A tryptophan sat at the middle of this site on the ribonuclease VapC from Actinomycetes, with leucine and valine side chains beside it and a cluster of lysines and arginines to one side. Facing it was a 65-residue minibinder, mutated in successive rounds that each began from the best version so far, the working design. All structures here were computed, and every verdict on binding came from a prediction about the interface, not a measurement.

Target sequence: MSFLLDTNVISELRKPAKRRDDRFNGWAASLSPSDTFLSVITLLELRAGIENKRWRDARQAAVLDSWLDQNVLPAYAGRLLDVDQIVAGSAARLHVPDRRPAHDALIAATAQVHSLTLVTRNEADFAAMDVPLVNPWTSQL

Starting binder: DASDEFYEMMEDAYEEFSRRHPGATREEREEYFDAYMAEQELSDEQVDIFYLYMMVKYGAYNLFQ

The predicted pose of the binder on its target:
């Protein structure tokens, strides 16, 4: 089983295991890192969060930049999924009958196109999008 | 000002430990910095930044560990 990790999952992985949620750690211990993928939209959200930090605390932003560039991106070389024509077409269908937040639709469409289970703390954001979901903060160990 | 002092403290801790213990294992570094932080009055955010700074400086963290 392969997983697409939402931004909140990568943010939890930024912490050492002893500072993470216990249920989250139980889930993380049961999987292989090579079975996890990221959307380029998650990369966008991580960088946008760093830019928001930068105008308030440039030194914290620099630490986060280094983490993203030296740890996350190298770990996901070959497993960072683009929004291509197929993903864009799939995402367009999620805007009917109701418009969805654009980033959420693109992430859900990426999971659908690549047959991935979407991992997120915020299940409600994706509930109407017909994508398999896992919430590591509430799932059984 | 308080923020600058925190970041200077982290850089000093990294430089001092690296100079004194250049052959330390990852486990030995983690134990040292756990004890070092316990002596400081750090917020939860500062503790998280401290671990992240050390991860970046020493490299080789597995994201899932």
């Amino acid at each position: 089983m392969s997983f697409l990790l939402d931004t909140n999952v990568i943010s939890e992985l930024r912490k050492p295991a002893k500072r993470r949620d216990d249920r989250f750690n139980g889930w993380a211990a049961s999987l292989s890192p090579s079975d996890t993928f990221l959307s380029v939209i998650t990369l966008l959200e991580l960088r946008a969060g760093i830019e928001n930090k930068r105008w308030r605390d440039a030194r914290q932003a620099a630490v986060l930049d280094s983490w993203l560039d030296q740890n996350v991106l190298p770990a996901y070389a070959g497993r960072l999924l683009d929004v291509d024509q197929i993903v864009a077409g799939s995402a367009a269908r999620l805007h009917v009958p109701d418009r969805r937040p654009a980033h959420d639709a693109l992430i859900a469409a990426t999971a659908q196109v690549h047959s991935l289970t979407l991992v997120t703390r915020n299940e409600a954001d994706f509930a109407a999008m017909d994508v398999p979901l896992v919430n590591p903060w509430t799932s059984q160990l | 000002d308080a923020s600058d002092e925190f970041y200077e403290m982290m850089e000093d801790a990294y430089e001092e430990f690296s100079r004194r213990h250049p052959g330390a294992t990852r486990e030995e570094r983690e134990e040292y910095f756990d004890a070092y932080m316990a002596e400081q009055e750090l917020s939860d955010e500062q503790v998280d930044i401290f671990y992240l700074y050390m991860m970046v400086k020493y490299g080789a963290y597995n994201l899932f560990q």

In the starting model, the binder's third helix laid Leu52 and Val56 against that tryptophan, the target's Trp67. The binder's Asp4, Asp34 and Asp48 formed salt bridges with the target's Arg59, Lys18 and Arg19, respectively.

## Mutant 1: the N-terminus

D1S was predicted to be helpful. Neither aspartate nor serine made a steady target contact here, so local contacts did not explain the gain. At the binder's other end, Leu63 picked up the target's Tyr76, and Phe64 gained a backbone hydrogen bond to the target's Arg20. This became the working design.

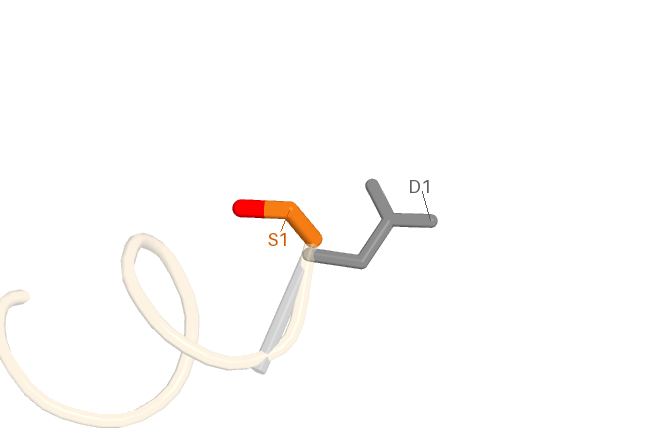
D1S, with the old side chain in gray and the new one in orange; target residues, blue in other close-ups, are too distant to be drawn. Here and below, any dashes link polar atoms that lie close in one sampled model; the description keeps to bonds found in a majority of the models.

## Mutant 2: three phenylalanines and a methionine

A2F, E30M, I49F and Y61F together made a far better predicted binder. Phe2, where alanine had made no lasting contact, lay against the target's Gln60 and formed a backbone hydrogen bond to its Asp57. Met30, in the second helix, newly reached the target's Lys18. In the third helix, Phe49 kept isoleucine's contact with the target's Gln60 and added Val63, while Phe61, in the C-terminal loop, settled on the target's Trp67 and Asn71, which tyrosine had not engaged.

Burying more nonpolar surface probably helped, though no single mutation could be credited. All four were carried forward.

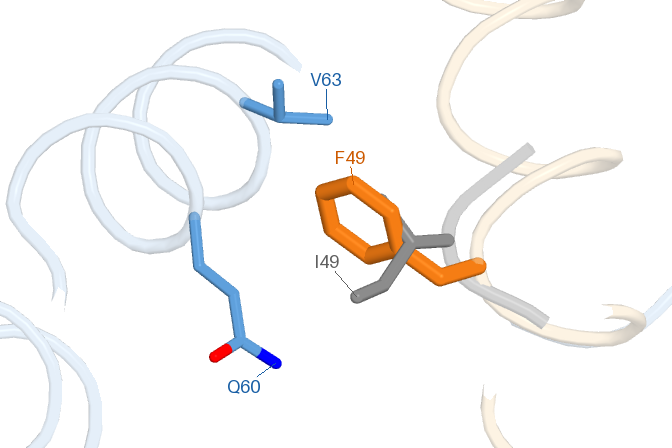
I49F beside the target's Gln60 and Val63.

## Mutant 3: positions 44 and 61

D44A with F61Y was predicted to be very harmful. The binder could no longer be placed with confidence. Alanine could not supply the salt bridge from Asp44, in the third helix, to the target's Arg19, and tyrosine added a hydroxyl to the ring that had rested on the target's Trp67. Either might have been responsible.

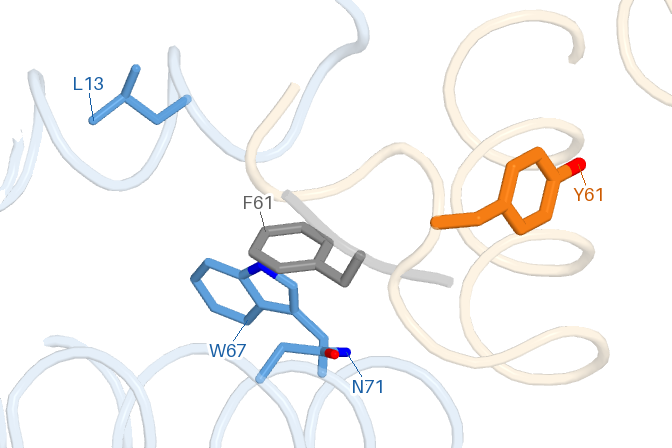
F61Y overlaid on the earlier pose, with the target's Leu13, Trp67 and Asn71.

## Mutant 4: the first two helices

Combining Y7L and M30R gave a much poorer predicted binder. The binder's Tyr7 had hydrogen-bonded to the target's Asp57 and the backbone of its Gln60. Leucine, lacking a hydroxyl, kept only the packing against the target's Arg59. Arg30 lost methionine's contact with the target's Lys18, perhaps through repulsion between positive charges.

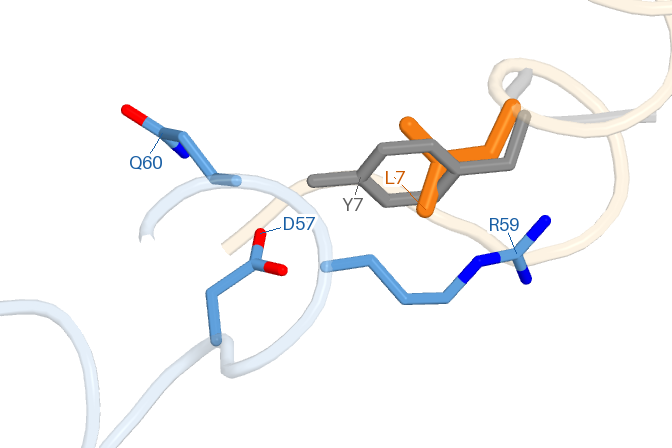
Y7L with the target's Asp57, Arg59 and Gln60.

## Mutant 5: a shorter acid

E41D was predicted to be harmless, but no improvement. This loop residue kept its charge and had no stable contact with the target in either form. The working design stayed as it was.

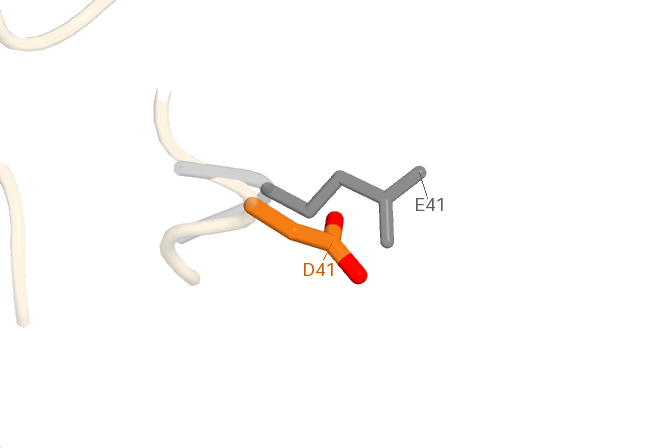
E41D, with no target residue near enough to show.

## Mutant 6: positions 7, 44, 48 and 56

Y7I, D44T, D48E and V56I made a far poorer predicted binder. With no reliable pose, only the old contacts offered clues. The mutations removed Tyr7's hydroxyl, altered both aspartates paired with the target's Arg19, and enlarged a valine that had fitted against the target's Val63, Ser66 and Trp67.

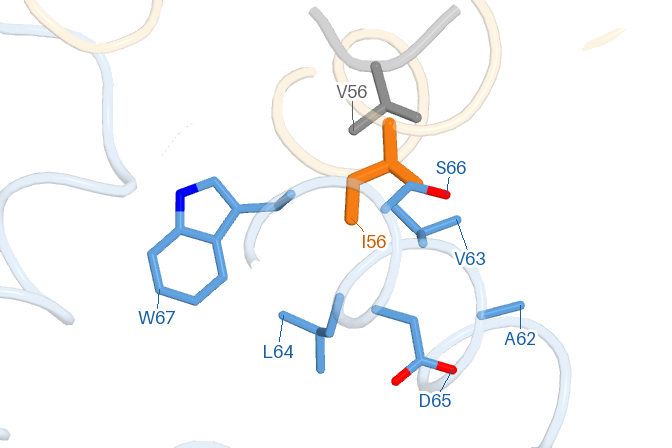
V56I overlaid on the earlier pose, near target residues including Val63, Ser66 and Trp67.

## Mutant 7: positions 48 and 65

The prediction for D48I with Q65R was strongly harmful, and the binder's placement became uncertain. Its terminal Gln65 had only grazed the target's Ala17 and Arg20, whereas Asp48 had leaned on the target's Lys15 and paired with its Arg19. Removing an acid and adding a base plausibly suited this positive patch badly.

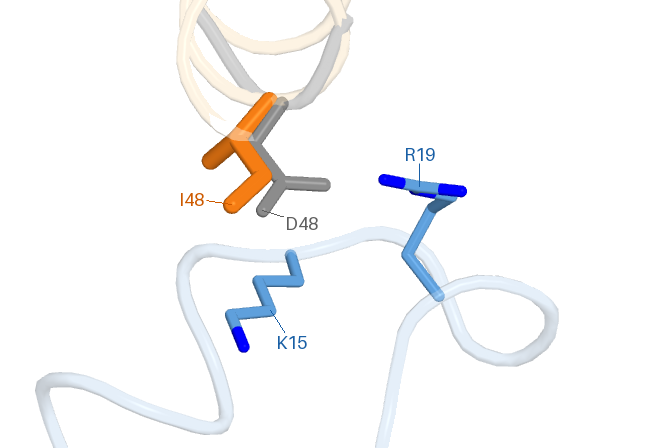
D48I overlaid on the earlier pose, with the target's Lys15 and Arg19.

## Mutant 8: an amide at 49

F49N alone was predicted to be very harmful. Phenylalanine had covered the target's Gln60 and Val63, but the small, polar asparagine merely brushed Gln60. That suggested the position needed a large nonpolar side chain to cover the valine.

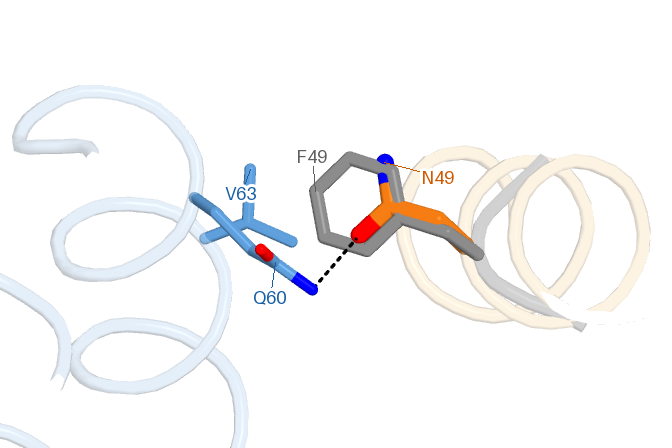
F49N facing the target's Gln60 and Val63.

## Mutant 9: positions 30 and 52

M30Y plus L52V produced a poorer predicted binder. Leu52 had touched the target's Arg14, Val63, Leu64 and Trp67, while the shorter valine reached only Arg14 and Trp67, probably leaving the hydrophobic patch underfilled. Tyr30 also lost methionine's contact with the target's Lys18, so the cause was not isolated.

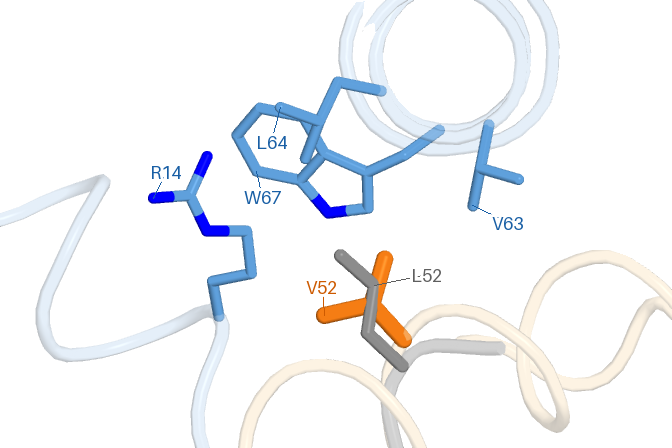
L52V among the target's Arg14, Val63, Leu64 and Trp67.

## Mutant 10: proline and leucine

D48P and F64L were predicted to be highly harmful together, and no trustworthy pose emerged. Proline removed the charge facing the target's Arg19 and may have distorted the third helix. Leucine offered less surface than the binder's Phe64, which had nestled among the target's Leu13, Leu31, Pro33 and Thr36.

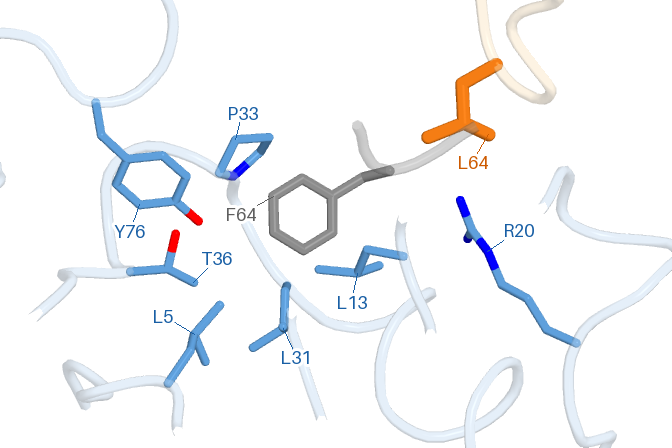
F64L overlaid on the earlier pose, near target residues including Leu13, Leu31, Pro33 and Thr36.

## Mutant 11: two tyrosines and the N-terminal loop

S1D, S3A, F49Y and F61Y yielded a much poorer predicted binder. Tyr49 kept the same partners, and Tyr61 added hydrogen bonds to the target's Trp67 and the backbone of its Leu13 and Arg14. Position 3 made no steady contact either way.

The N-terminal loop, however, let go. Ser1 had by now come to rest on the target's Asp57, a contact Asp1 lacked, and the binder's Phe2 lost both its partners. Repulsion between the two aspartates was one possible cause.

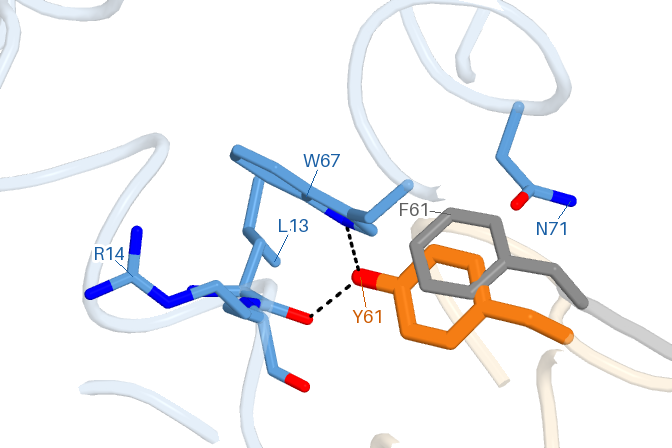
F61Y with the target's Leu13, Arg14, Trp67 and Asn71.

## Mutant 12: an acid at 46

Q46E left predicted binding about the same. Although it lay in the third helix, neither glutamine nor glutamate engaged the target, which probably explained the tolerance. The mutation was not kept.

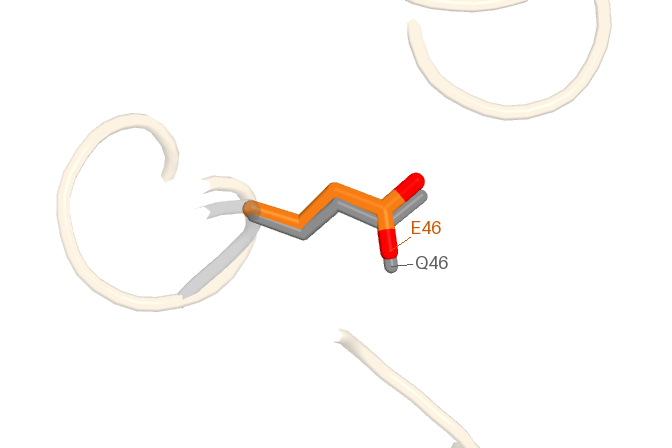
Q46E, with no target residue within drawing distance.

## Mutant 13: a ring at 52

L52F was predicted to be very harmful. The ring met the same target residues as leucine, but the binder shifted, parting its Met30 from the target's Lys18 and its Asp48 from the target's Lys15. Phenylalanine seemed too bulky for this spot.

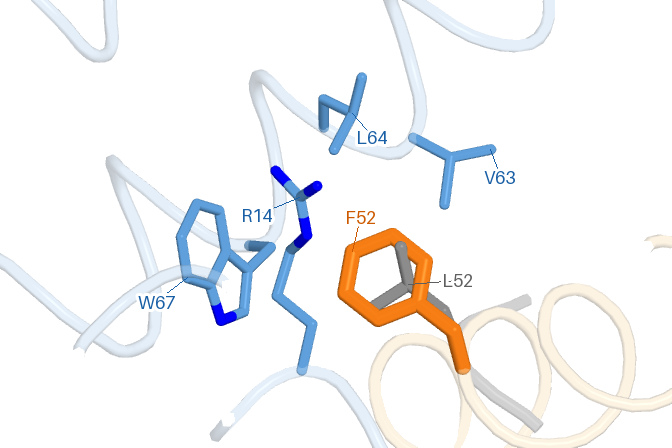
L52F against the target's Arg14, Val63, Leu64 and Trp67.

## Mutant 14: a ring at 48

On its own, D48Y gave a far poorer predicted binder, with no dependable pose. Here position 48 was isolated. As with isoleucine and proline, losing the salt bridge to the target's Arg19 was a likely cause, and the ring's bulk may have added to it.

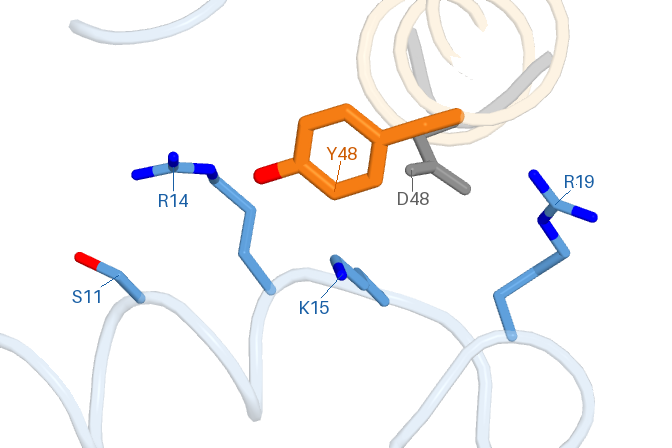
D48Y overlaid on the earlier pose, with the target's Ser11, Arg14, Lys15 and Arg19.

## Mutant 15: neighbors in the second helix

R26H with E27A was predicted to be helpful. Neither position contacted the target steadily, before or after, and the binder's Met30 actually lost touch with the target's Lys18. The contacts did not account for the gain. Both mutations joined the working design.

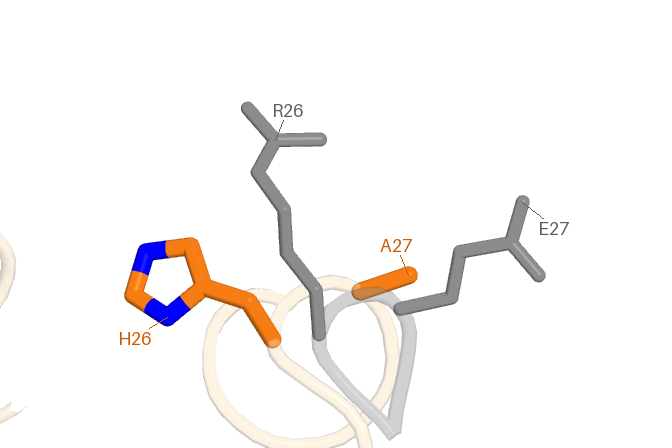
R26H and E27A, with no target residue close enough to appear.

## Mutant 16: positions 2 and 61

Restoring two starting residues, F2A and F61Y, made a much poorer predicted binder. Ala2 gave up the target's Asp57 and Gln60, and the binder's Ser1 also came off Asp57. Phe61 had most recently lain against the target's Gln70 and Asn71. Tyr61 packed against the target's Trp67 and Asn71, hydrogen-bonding to Trp67 and the backbone of Leu13. As in mutant 11, new hydrogen bonds apparently did not make up for a loosened N-terminus.

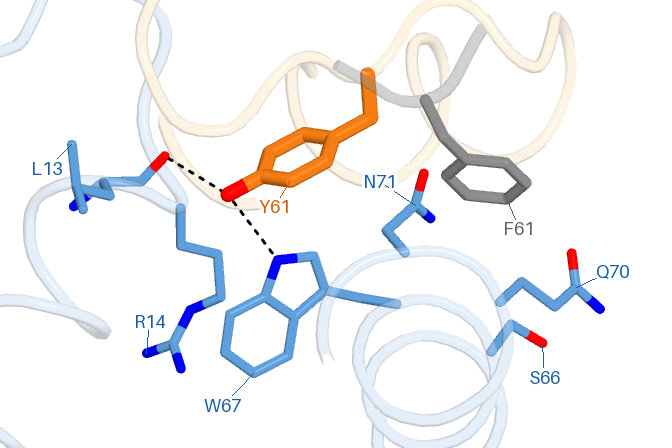
F61Y near target residues including Leu13, Trp67, Gln70 and Asn71.

## Mutant 17: positions 49 and 61

F49L with F61Y was predicted to be harmful. Leu49 still touched the target's Gln60 and Val63, though with a smaller side chain, and Tyr61 again hydrogen-bonded to the target's Trp67. Elsewhere, the binder's Leu52, Val56 and Leu63 lost the target's Leu64, Val63 and Leu13, respectively. Looser packing may have outweighed the polar gains, and neither mutation was kept.

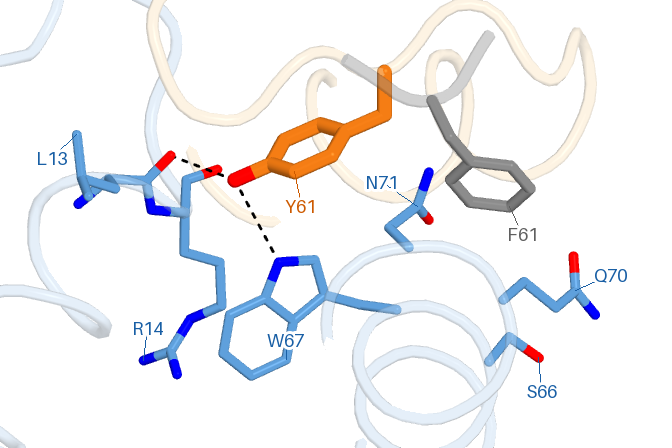
F61Y with the target's Leu13, Arg14, Ser66, Trp67, Gln70 and Asn71.

## What the predictions favored

The best design was mutant 15, a far better predicted binder than the start. It carried D1S, A2F, R26H, E27A, E30M, I49F and Y61F.

Final binder: SFSDEFYEMMEDAYEEFSRRHPGATHAERMEYFDAYMAEQELSDEQVDFFYLYMMVKYGAFNLFQ

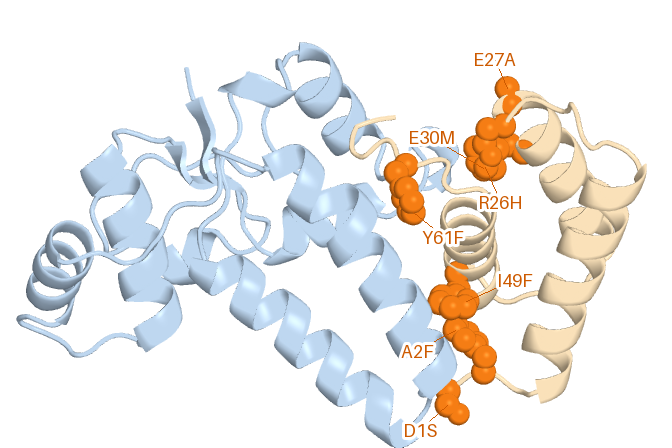
The final complex, with the target in pale blue, the binder in pale orange and side chains that differ from the start as orange spheres.

The predictions favored a closely fitted hydrophobic center over the target's Val63, Leu64 and Trp67, supplied by the binder's Phe49, Leu52 and Val56. Beside it, they favored short acids at binder positions 48 and, less certainly, 44, facing the target's Arg19. Aromatic side chains held the edges: the binder's Phe2 and Tyr7 by the target's Asp57 and Gln60, Phe61 by its Asn71, and Phe64 by its Leu13, Pro33 and Thr36. The evidence for these came only from combined mutations.

The clearest things to avoid were a small polar residue at 49, a bulky ring at 52 and replacing Asp48. Every mutant that restored Tyr61 also fared worse, though that change was never tested alone. Overall, the models preferred snug nonpolar packing flanked by acids that met the target's positive charges.